User: How does this nanobody sit on its target, KWG Leptospira from Moraxella?

Starting design: QVQLQESGGGLVQPGGSLRLSCAASGRLSNIYWMSWFRQAPGKEREFVAVAFKLEGNTFYADSVQGRFTVSRDDAKNTVYLQMNSLKPEDTAVYYCAIVADGPDGLAKRYWGQGTQVTVSS

Target: MKIRISLNGEWRQLKKDGKYGVINKTGKVLIPFEYDSYLFPIAKGIFMIEVNGKYGAISDDGRVLIPIQYDFISEFYHDVAKVELNGETFYIDKQGNRLP

Backbone model:
């Protein structure tokens, strides 16, 4: 099954064999088809990823920036995102470092 | 508690337009995402459109890009879907969904009950 989602015409999100991934406009796979839900863009070049109800973040070059571990991750605003883990909330940067 | 109420569905001819609304009520803070999904008979629920809180960003499924417009009114906790140039393949139950902080301060996804859109001559 194929689901296409376009963001400003620059790349496309597809679903293949029940998993989501991202290709660029030339068809090159940017993010492998390994994720359980739609990859929301949460910053420029950064997508939210989800496996088994846990969340992380991956760059558009396919590198995982924030390991999948959180119950929730917000979009980034001024390079900071809110995350939840086991009923607690705190903030992280784009490299996954916890902030005060 | 938190409830989502969709409205605006109905029967329309191909090429026609409909405007869906979804109002969120209850104890909510920080509505991060307001979105629309749809489910046709015998198919999986699929993403249609989302309006983010920050920067006013919107994103659309490729199948509706250019025909549908999502918007949100944060003062009314309401998301809208303007559907133009409707086609028979747009026939589905349309669901709103939000991701917001609930009464306990933790983010949760809330779903509406759905509104039927039927595009038929």
């Amino acid at each position: 099954m194929k689901i296409r989602i376009s963001l400003n015409g620059e790349w496309r999100q597809l679903k293949k064999d029940g998993k989501y991934g991202v290709i660029n406009k030339t068809g090159k796979v940017l993010i492998p088809f390994e994720y359980d839900s739609y990859l929301f863009p949460i910053a420029k070049g950064i997508f939210m990823i989800e496996v088994n109800g846990k969340y992380g973040a991956i760059s558009d070059d396919g590198r995982v920036l924030i390991p999948i571990q959180y119950d929730f991750i917000s979009e980034f605003y001024h390079d900071v995102a809110k995350v939840e883990l086991n009923g607690e909330t705190f903030y992280i940067d784009k490299q996954g470092n916890r902030l005060p | 508690q938190v409830q989502l109420q969709e409205s605006g569905g109905g029967l329309v001819q191909p090429g026609g337009s409909l405007r869906l609304s979804c109002a969120a009520s209850g104890r909510l803070s920080n509505i991060y995402w307001m979105s629309w999904f749809r489910q046709a008979p015998g198919k999986e629920r699929e993403f249609v459109a989302v309006a983010f809180k920050l920067e006013g960003n919107t994103f659309y499924a490729d199948s509706v890009q250019g025909r549908f417009t999502v918007s949100r009114d944060d003062a009314k906790n309401t998301v809208y879907l303007q559907m133009n140039s409707l086609k028979p393949e747009d026939t589905a139950v349309y669901y709103c969904a939000i991701v917001a902080d609930g009464p306990d301060g933790l983010a949760k996804r809330y779903w509406g009950q759905g509104t039927q859109v039927t595009v038929s001559s």

Expert: Numbering each chain sequentially, binder Trp33, Phe47 and Val50 gather around target Phe40, while binder Tyr32, Trp33, Val99 and Ala107 surround target Phe72. Binder Glu44, Asp62 and Asp101 form salt bridges to target Lys15, Arg4 and Lys82, respectively. All structures and binding outcomes here are computed, not measured.

User: Indicate whether Val50→Leu in the binder raises, lowers or preserves binding.

Expert: It is predicted to preserve it. Either CDR2 side chain rests against target Phe40, though with leucine, binder Trp33 loses that ring. The starting design remains the running best.

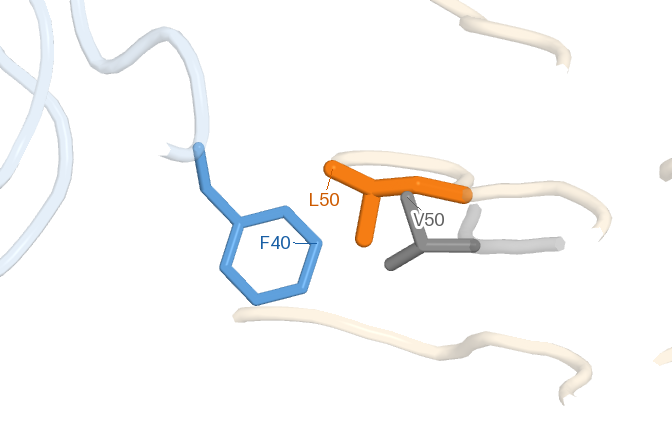
Val50→Leu is shown with the old side chain gray, the new one orange and target Phe40 blue. The close-ups each come from a single predicted structure, whose polar contacts are dashed; the text follows the consensus of the predictions, so the two can differ.

User: Does the Asp101→Tyr variant gain or lose affinity?

Expert: It loses a great deal of predicted affinity. This CDR3 aspartate pairs with target Lys82, despite the like charge of target Glu84 nearby. The variant cannot be placed reliably, so blaming the missing salt bridge is an inference.

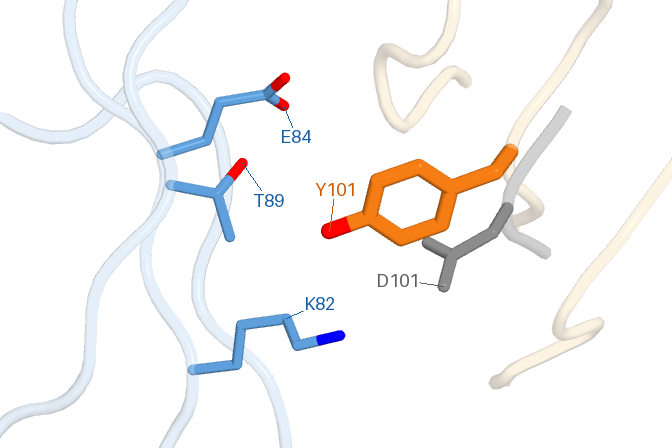
Asp101→Tyr is shown with target Lys82, Glu84 and Thr89.

User: True or false: Ala107→Ser would outperform the running best.

Expert: False, it is expected to underperform. Serine keeps this CDR3 position's contact with target Phe72 and backbone hydrogen bond to Glu84, adding hydrogen bonds to target Lys82 and Glu84. These may not repay the cost of stripping water from a hydroxyl.

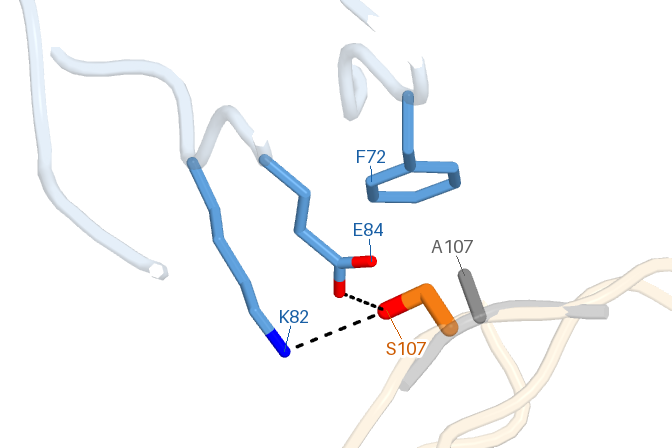
Ala107→Ser is shown with target Phe72, Lys82 and Glu84.

User: Does Tyr32→Ala make the binder less effective?

Expert: Yes, far less, by prediction. This CDR1 tyrosine lies against target Phe72 and Ser74 and hydrogen-bonds to Lys82. Alanine has neither ring nor hydroxyl, and no dependable binding arrangement emerges.

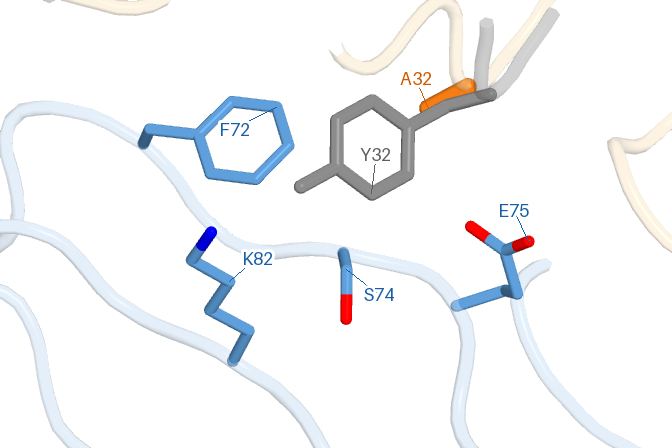
Tyr32→Ala is shown with target Phe72, Ser74 and Lys82.

User: How does Trp33→Tyr + Glu55→Thr change affinity?

Expert: It raises predicted affinity, giving a new running best. In CDR1, Tyr33 keeps target Phe40 but gives up Met48 and Phe72. In CDR2, Glu55 only grazes target Tyr77, whereas Thr55 nestles against target Glu75 with hydrogen bonds. A neutral hydroxyl plausibly suits that acidic neighbour, though this round cannot separate the substitutions.

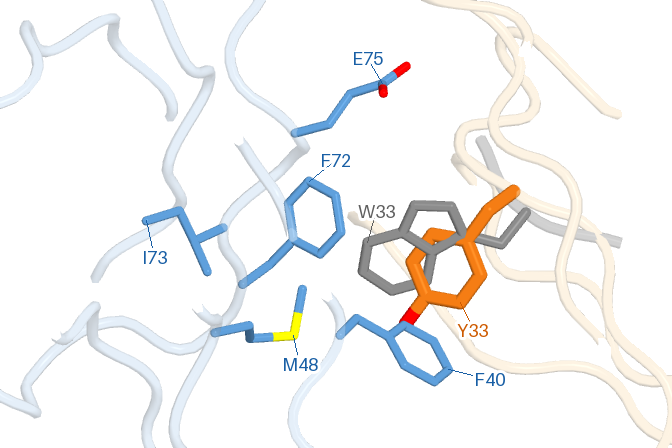
Trp33→Tyr is shown with target Phe40, Met48 and Phe72.

User: Could you tell me whether Lys53→Arg improves affinity?

Expert: No, modelled affinity is steady. Both positive side chains merely brush target Glu75 from CDR2, so lysine stays.

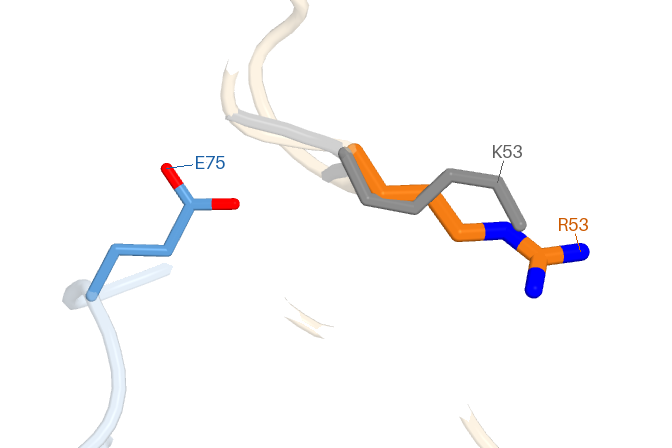
Lys53→Arg is shown with target Glu75.

User: Does Tyr32→Gln raise, lower or preserve binding?

Expert: It lowers predicted binding sharply. Glutamine still reaches target Phe72 but loses Ser74 and Lys82, hydrogen bond included. A flexible amide apparently cannot replace the ring and its hydroxyl.

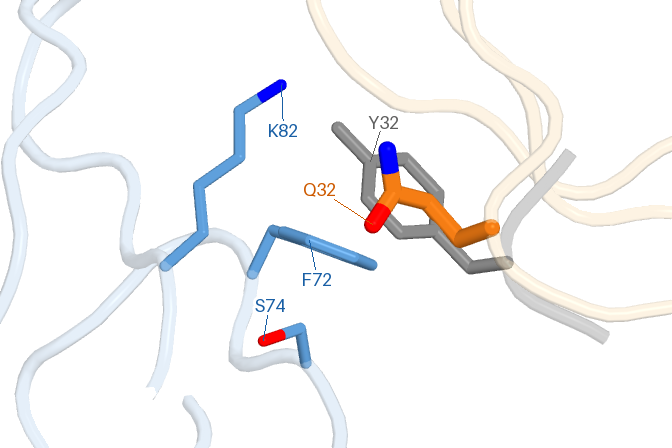
Tyr32→Gln is shown with target Phe72, Ser74 and Lys82.

User: Tell me whether Val99→Leu gains or loses affinity.

Expert: It loses heavily in computed affinity. Both residues touch target Phe72 from CDR3, and binder Asp62 even gains a salt bridge to target Arg12. The contacts do not explain the drop.

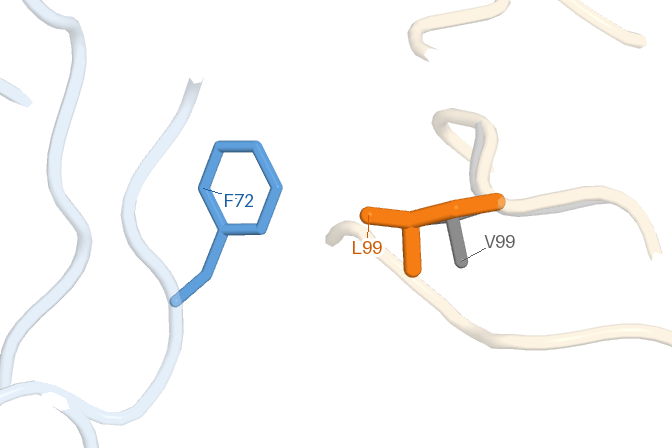
Val99→Leu is shown with target Phe72.

User: True or false: Val99→Asn would outperform the running best.

Expert: True, by a wide predicted margin, and it is carried forward. Asparagine keeps target Phe72 and adds a hydrogen bond to target Tyr55. The binder shifts, its Tyr33 gaining target Phe72, Ser74 and a hydrogen bond to the Ile73 backbone, while its Glu44 loses target Lys15. The amide, which valine and leucine lack, may favor this seating.

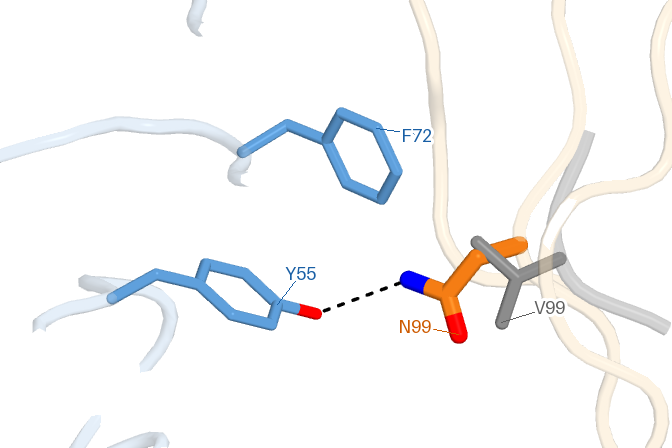
Val99→Asn is shown with target Tyr55 and Phe72.

User: Does Gly56→Tyr + Gly105→Gln make the binder less effective?

Expert: Yes, it is predicted to be less effective. Both glycines only skim the target. Tyr56 in CDR2 reaches target Lys2, while Gln105 in CDR3 hardly meets target Glu84. Binder Tyr33 and Lys53 lose hydrogen bonds to target Glu75, a possible cost attributable to either substitution.

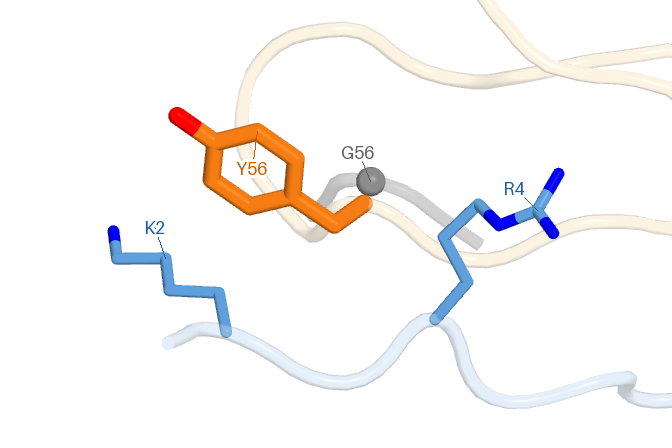
Gly56→Tyr is shown with target Lys2 and Arg4.

User: How does Phe52→Val + Thr55→Ser change affinity?

Expert: It is expected to lower it greatly. In CDR2, Val52 retains target Phe40 and Glu75, and Ser55 keeps the hydrogen bonds to Glu75 but not threonine's snug fit. The binder moves, taking its Phe47 and Val50 off target Phe40. Together, the smaller side chains may underfill this surface.

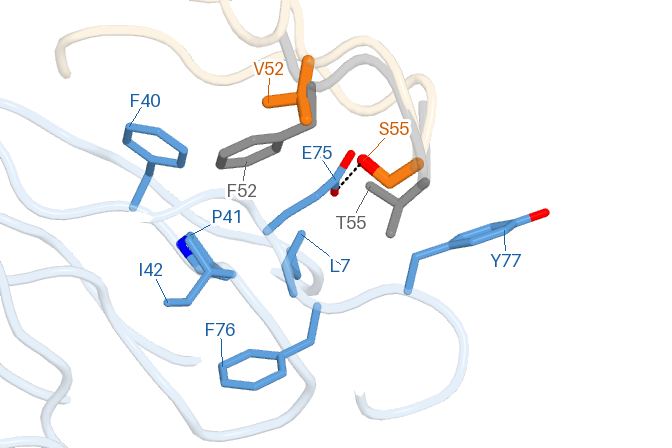
Phe52→Val + Thr55→Ser is shown with target Phe40, Pro41 and Glu75.

User: Does Leu106→Phe + Arg109→Pro improve affinity?

Expert: No, computed affinity drops steeply. In CDR3, Phe106 meets target Glu84 and Gly87 as leucine does, but Pro109 forfeits arginine's hydrogen bond to target Tyr38. The binder repositions, and its Tyr33 loses target Phe72, Ile73 and Ser74. This round alone cannot assign the blame.

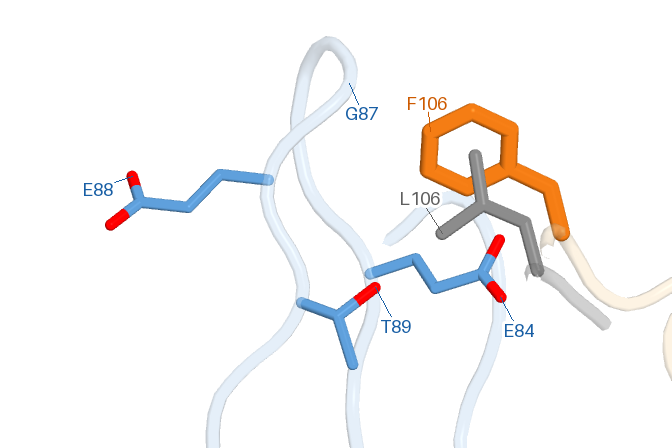
Leu106→Phe is shown with target Glu84 and Gly87.

User: Indicate whether Phe52→Tyr + Thr55→Glu raises, lowers or preserves binding.

Expert: It lowers modelled binding greatly. Tyr52 trades target Phe40 for Ile5 and Pro41, hydrogen-bonding to the latter's backbone, and the binder shifts. Glu55 loses threonine's hold on target Glu75. Charge repulsion may contribute, but the two effects are entangled.

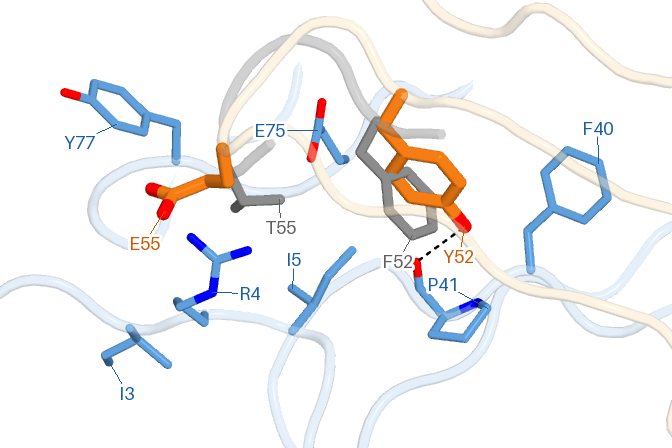
Phe52→Tyr + Thr55→Glu is shown with target Ile5, Phe40, Pro41 and Glu75.

User: Does the Phe59→Met variant gain or lose affinity?

Expert: It loses much of its predicted affinity. In the running best, this CDR2 ring spans target Leu7, Asn8, Trp11, Gln13, Phe40 and Pro41. Methionine keeps only Trp11, Phe40 and Pro41, and binder Thr58 loses a backbone hydrogen bond to target Ile5. The ring's shape may suit this patch better.

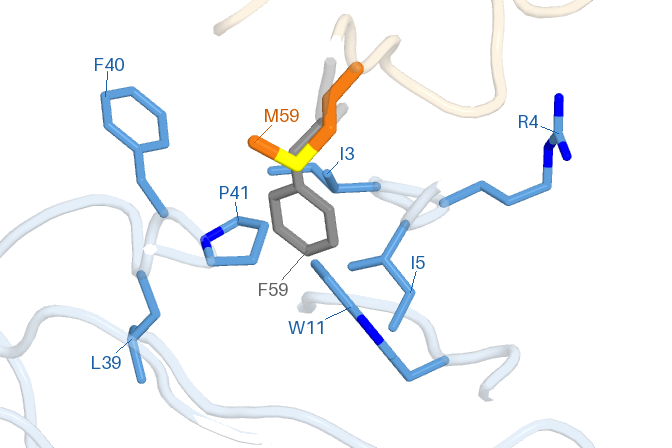
Phe59→Met is shown with target Trp11, Phe40 and Pro41.

User: True or false: Thr55→Glu alone would outperform the running best.

Expert: False, it is expected to fall far short. Threonine hydrogen-bonds to target Glu75, whereas restoring glutamate leaves the binder's placement uncertain, perhaps because the acids repel. This isolates position 55 as important to the running best.

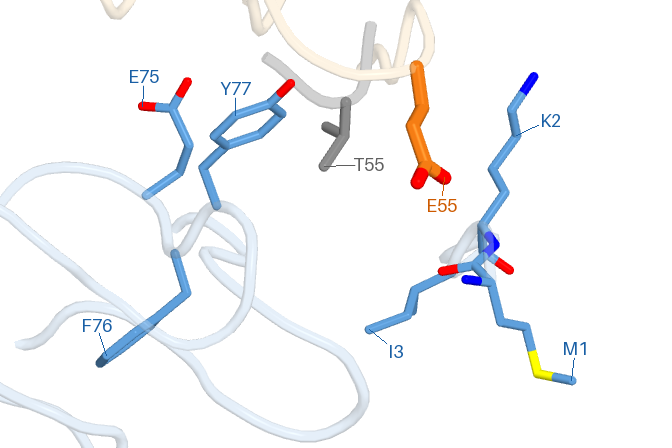
Thr55→Glu is shown with target Glu75, Phe76 and Tyr77.

User: Does Tyr32→Ala make the current running best less effective?

Expert: Yes, predicted binding is again far weaker. Alanine touches target Phe72 but loses Ser74 and the hydrogen bond to Lys82. The substitutions carried forward apparently do not make tyrosine dispensable.

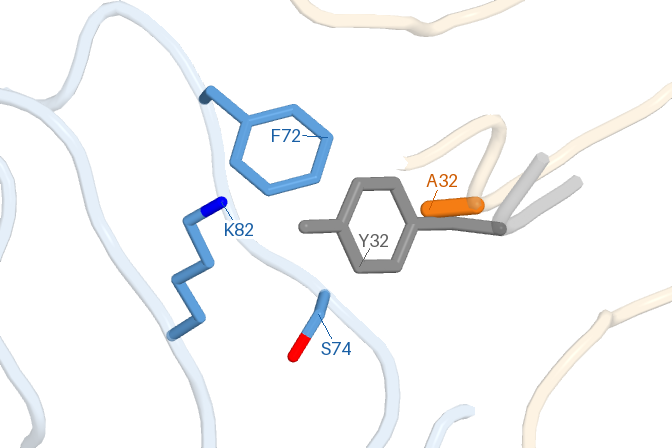
Tyr32→Ala is shown with target Phe72, Ser74 and Lys82.

User: How does Thr58→Ala + Phe59→Tyr change affinity?

Expert: It lowers computed affinity sharply. Ala58 loses the backbone pairing between CDR2 and target Ile5 and Leu7, while Tyr59 retains only target Leu7 and Pro41. The binder shifts, drawing its Tyr33 off target Phe72, Ile73 and Ser74. Either substitution could be responsible.

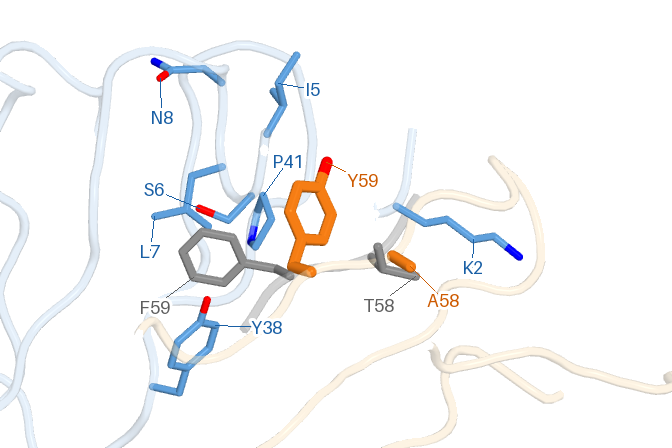
Thr58→Ala + Phe59→Tyr is shown with target Ile5, Leu7 and Pro41.

User: Could you tell me whether Phe59→Gly improves affinity?

Expert: No, predicted affinity drops. The ring's broad contact dwindles to a faint touch on target Asn8 and Tyr38. Binder Phe52 picks up target Pro41 and Ile42, which may be why glycine costs less than methionine.

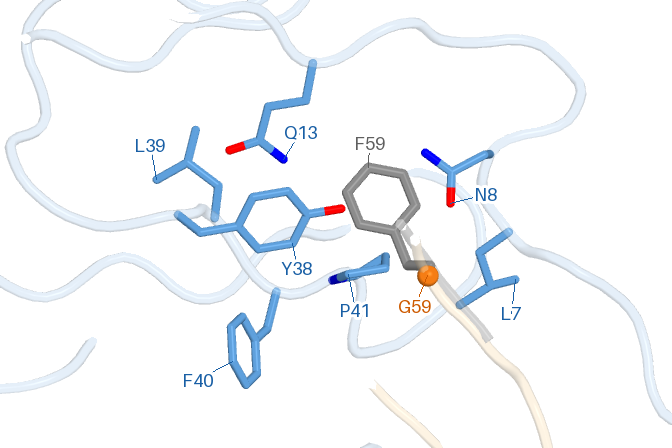
Phe59→Gly is shown with target Asn8, Tyr38, Phe40 and Pro41.

User: Does Leu106→Phe alone raise, lower or preserve binding?

Expert: It raises predicted binding and becomes the running best. The ring keeps target Glu84 and Gly87, perhaps covering them more fully. Binder Tyr32, Phe47 and Phe52 gain contacts with target Lys82, Tyr20 and Pro41, respectively, though some others go, including binder Thr58's bond to target Ile5. This points to Arg109→Pro as the liability in the earlier pair.

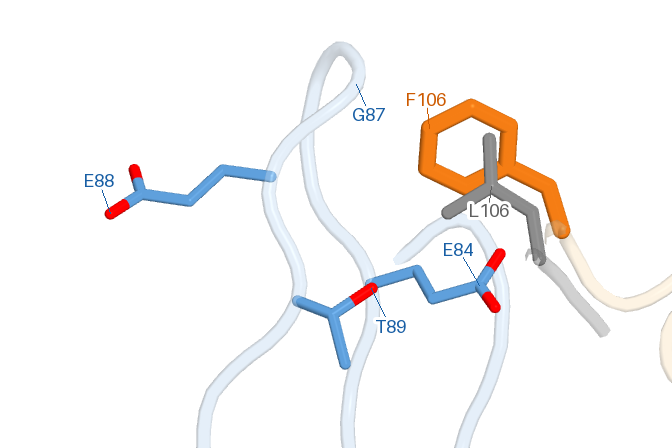
Leu106→Phe is shown with target Glu84, Gly87, Glu88 and Thr89.

User: Which design is best overall?

Expert: The one carrying Trp33→Tyr + Glu55→Thr + Val99→Asn + Leu106→Phe. It is predicted to bind far better than the start, with a confidently modelled interface.

Final design: QVQLQESGGGLVQPGGSLRLSCAASGRLSNIYYMSWFRQAPGKEREFVAVAFKLTGNTFYADSVQGRFTVSRDDAKNTVYLQMNSLKPEDTAVYYCAINADGPDGFAKRYWGQGTQVTVSS

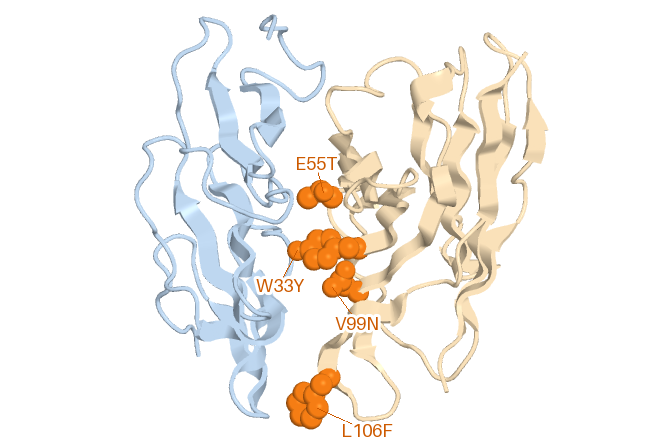
The final complex is shown with the target pale blue, the binder pale orange and side chains that differ from the start as orange spheres.

User: What does this target want from a binder?

Expert: The predictions favor aromatic cover for target Phe40, Pro41 and Phe72, supplied by binder Tyr32, Tyr33, Phe47, Phe52 and Phe59. Single substitutions support Tyr32 and Phe59 directly, and also favor phenylalanine at binder position 106, beside target Glu84 and Gly87.

They also favor well-matched polar partners: binder Thr55 for target Glu75, binder Asp101 for target Lys82, and asparagine at binder position 99, although its bond to target Tyr55 is not among the final design's main contacts.

They disfavor replacing the rings at binder positions 32 and 59, glutamate at 55, leucine at 99, tyrosine at 101 and probably proline at 109. As serine at 107 shows, extra hydrogen bonds alone do not ensure better predicted binding.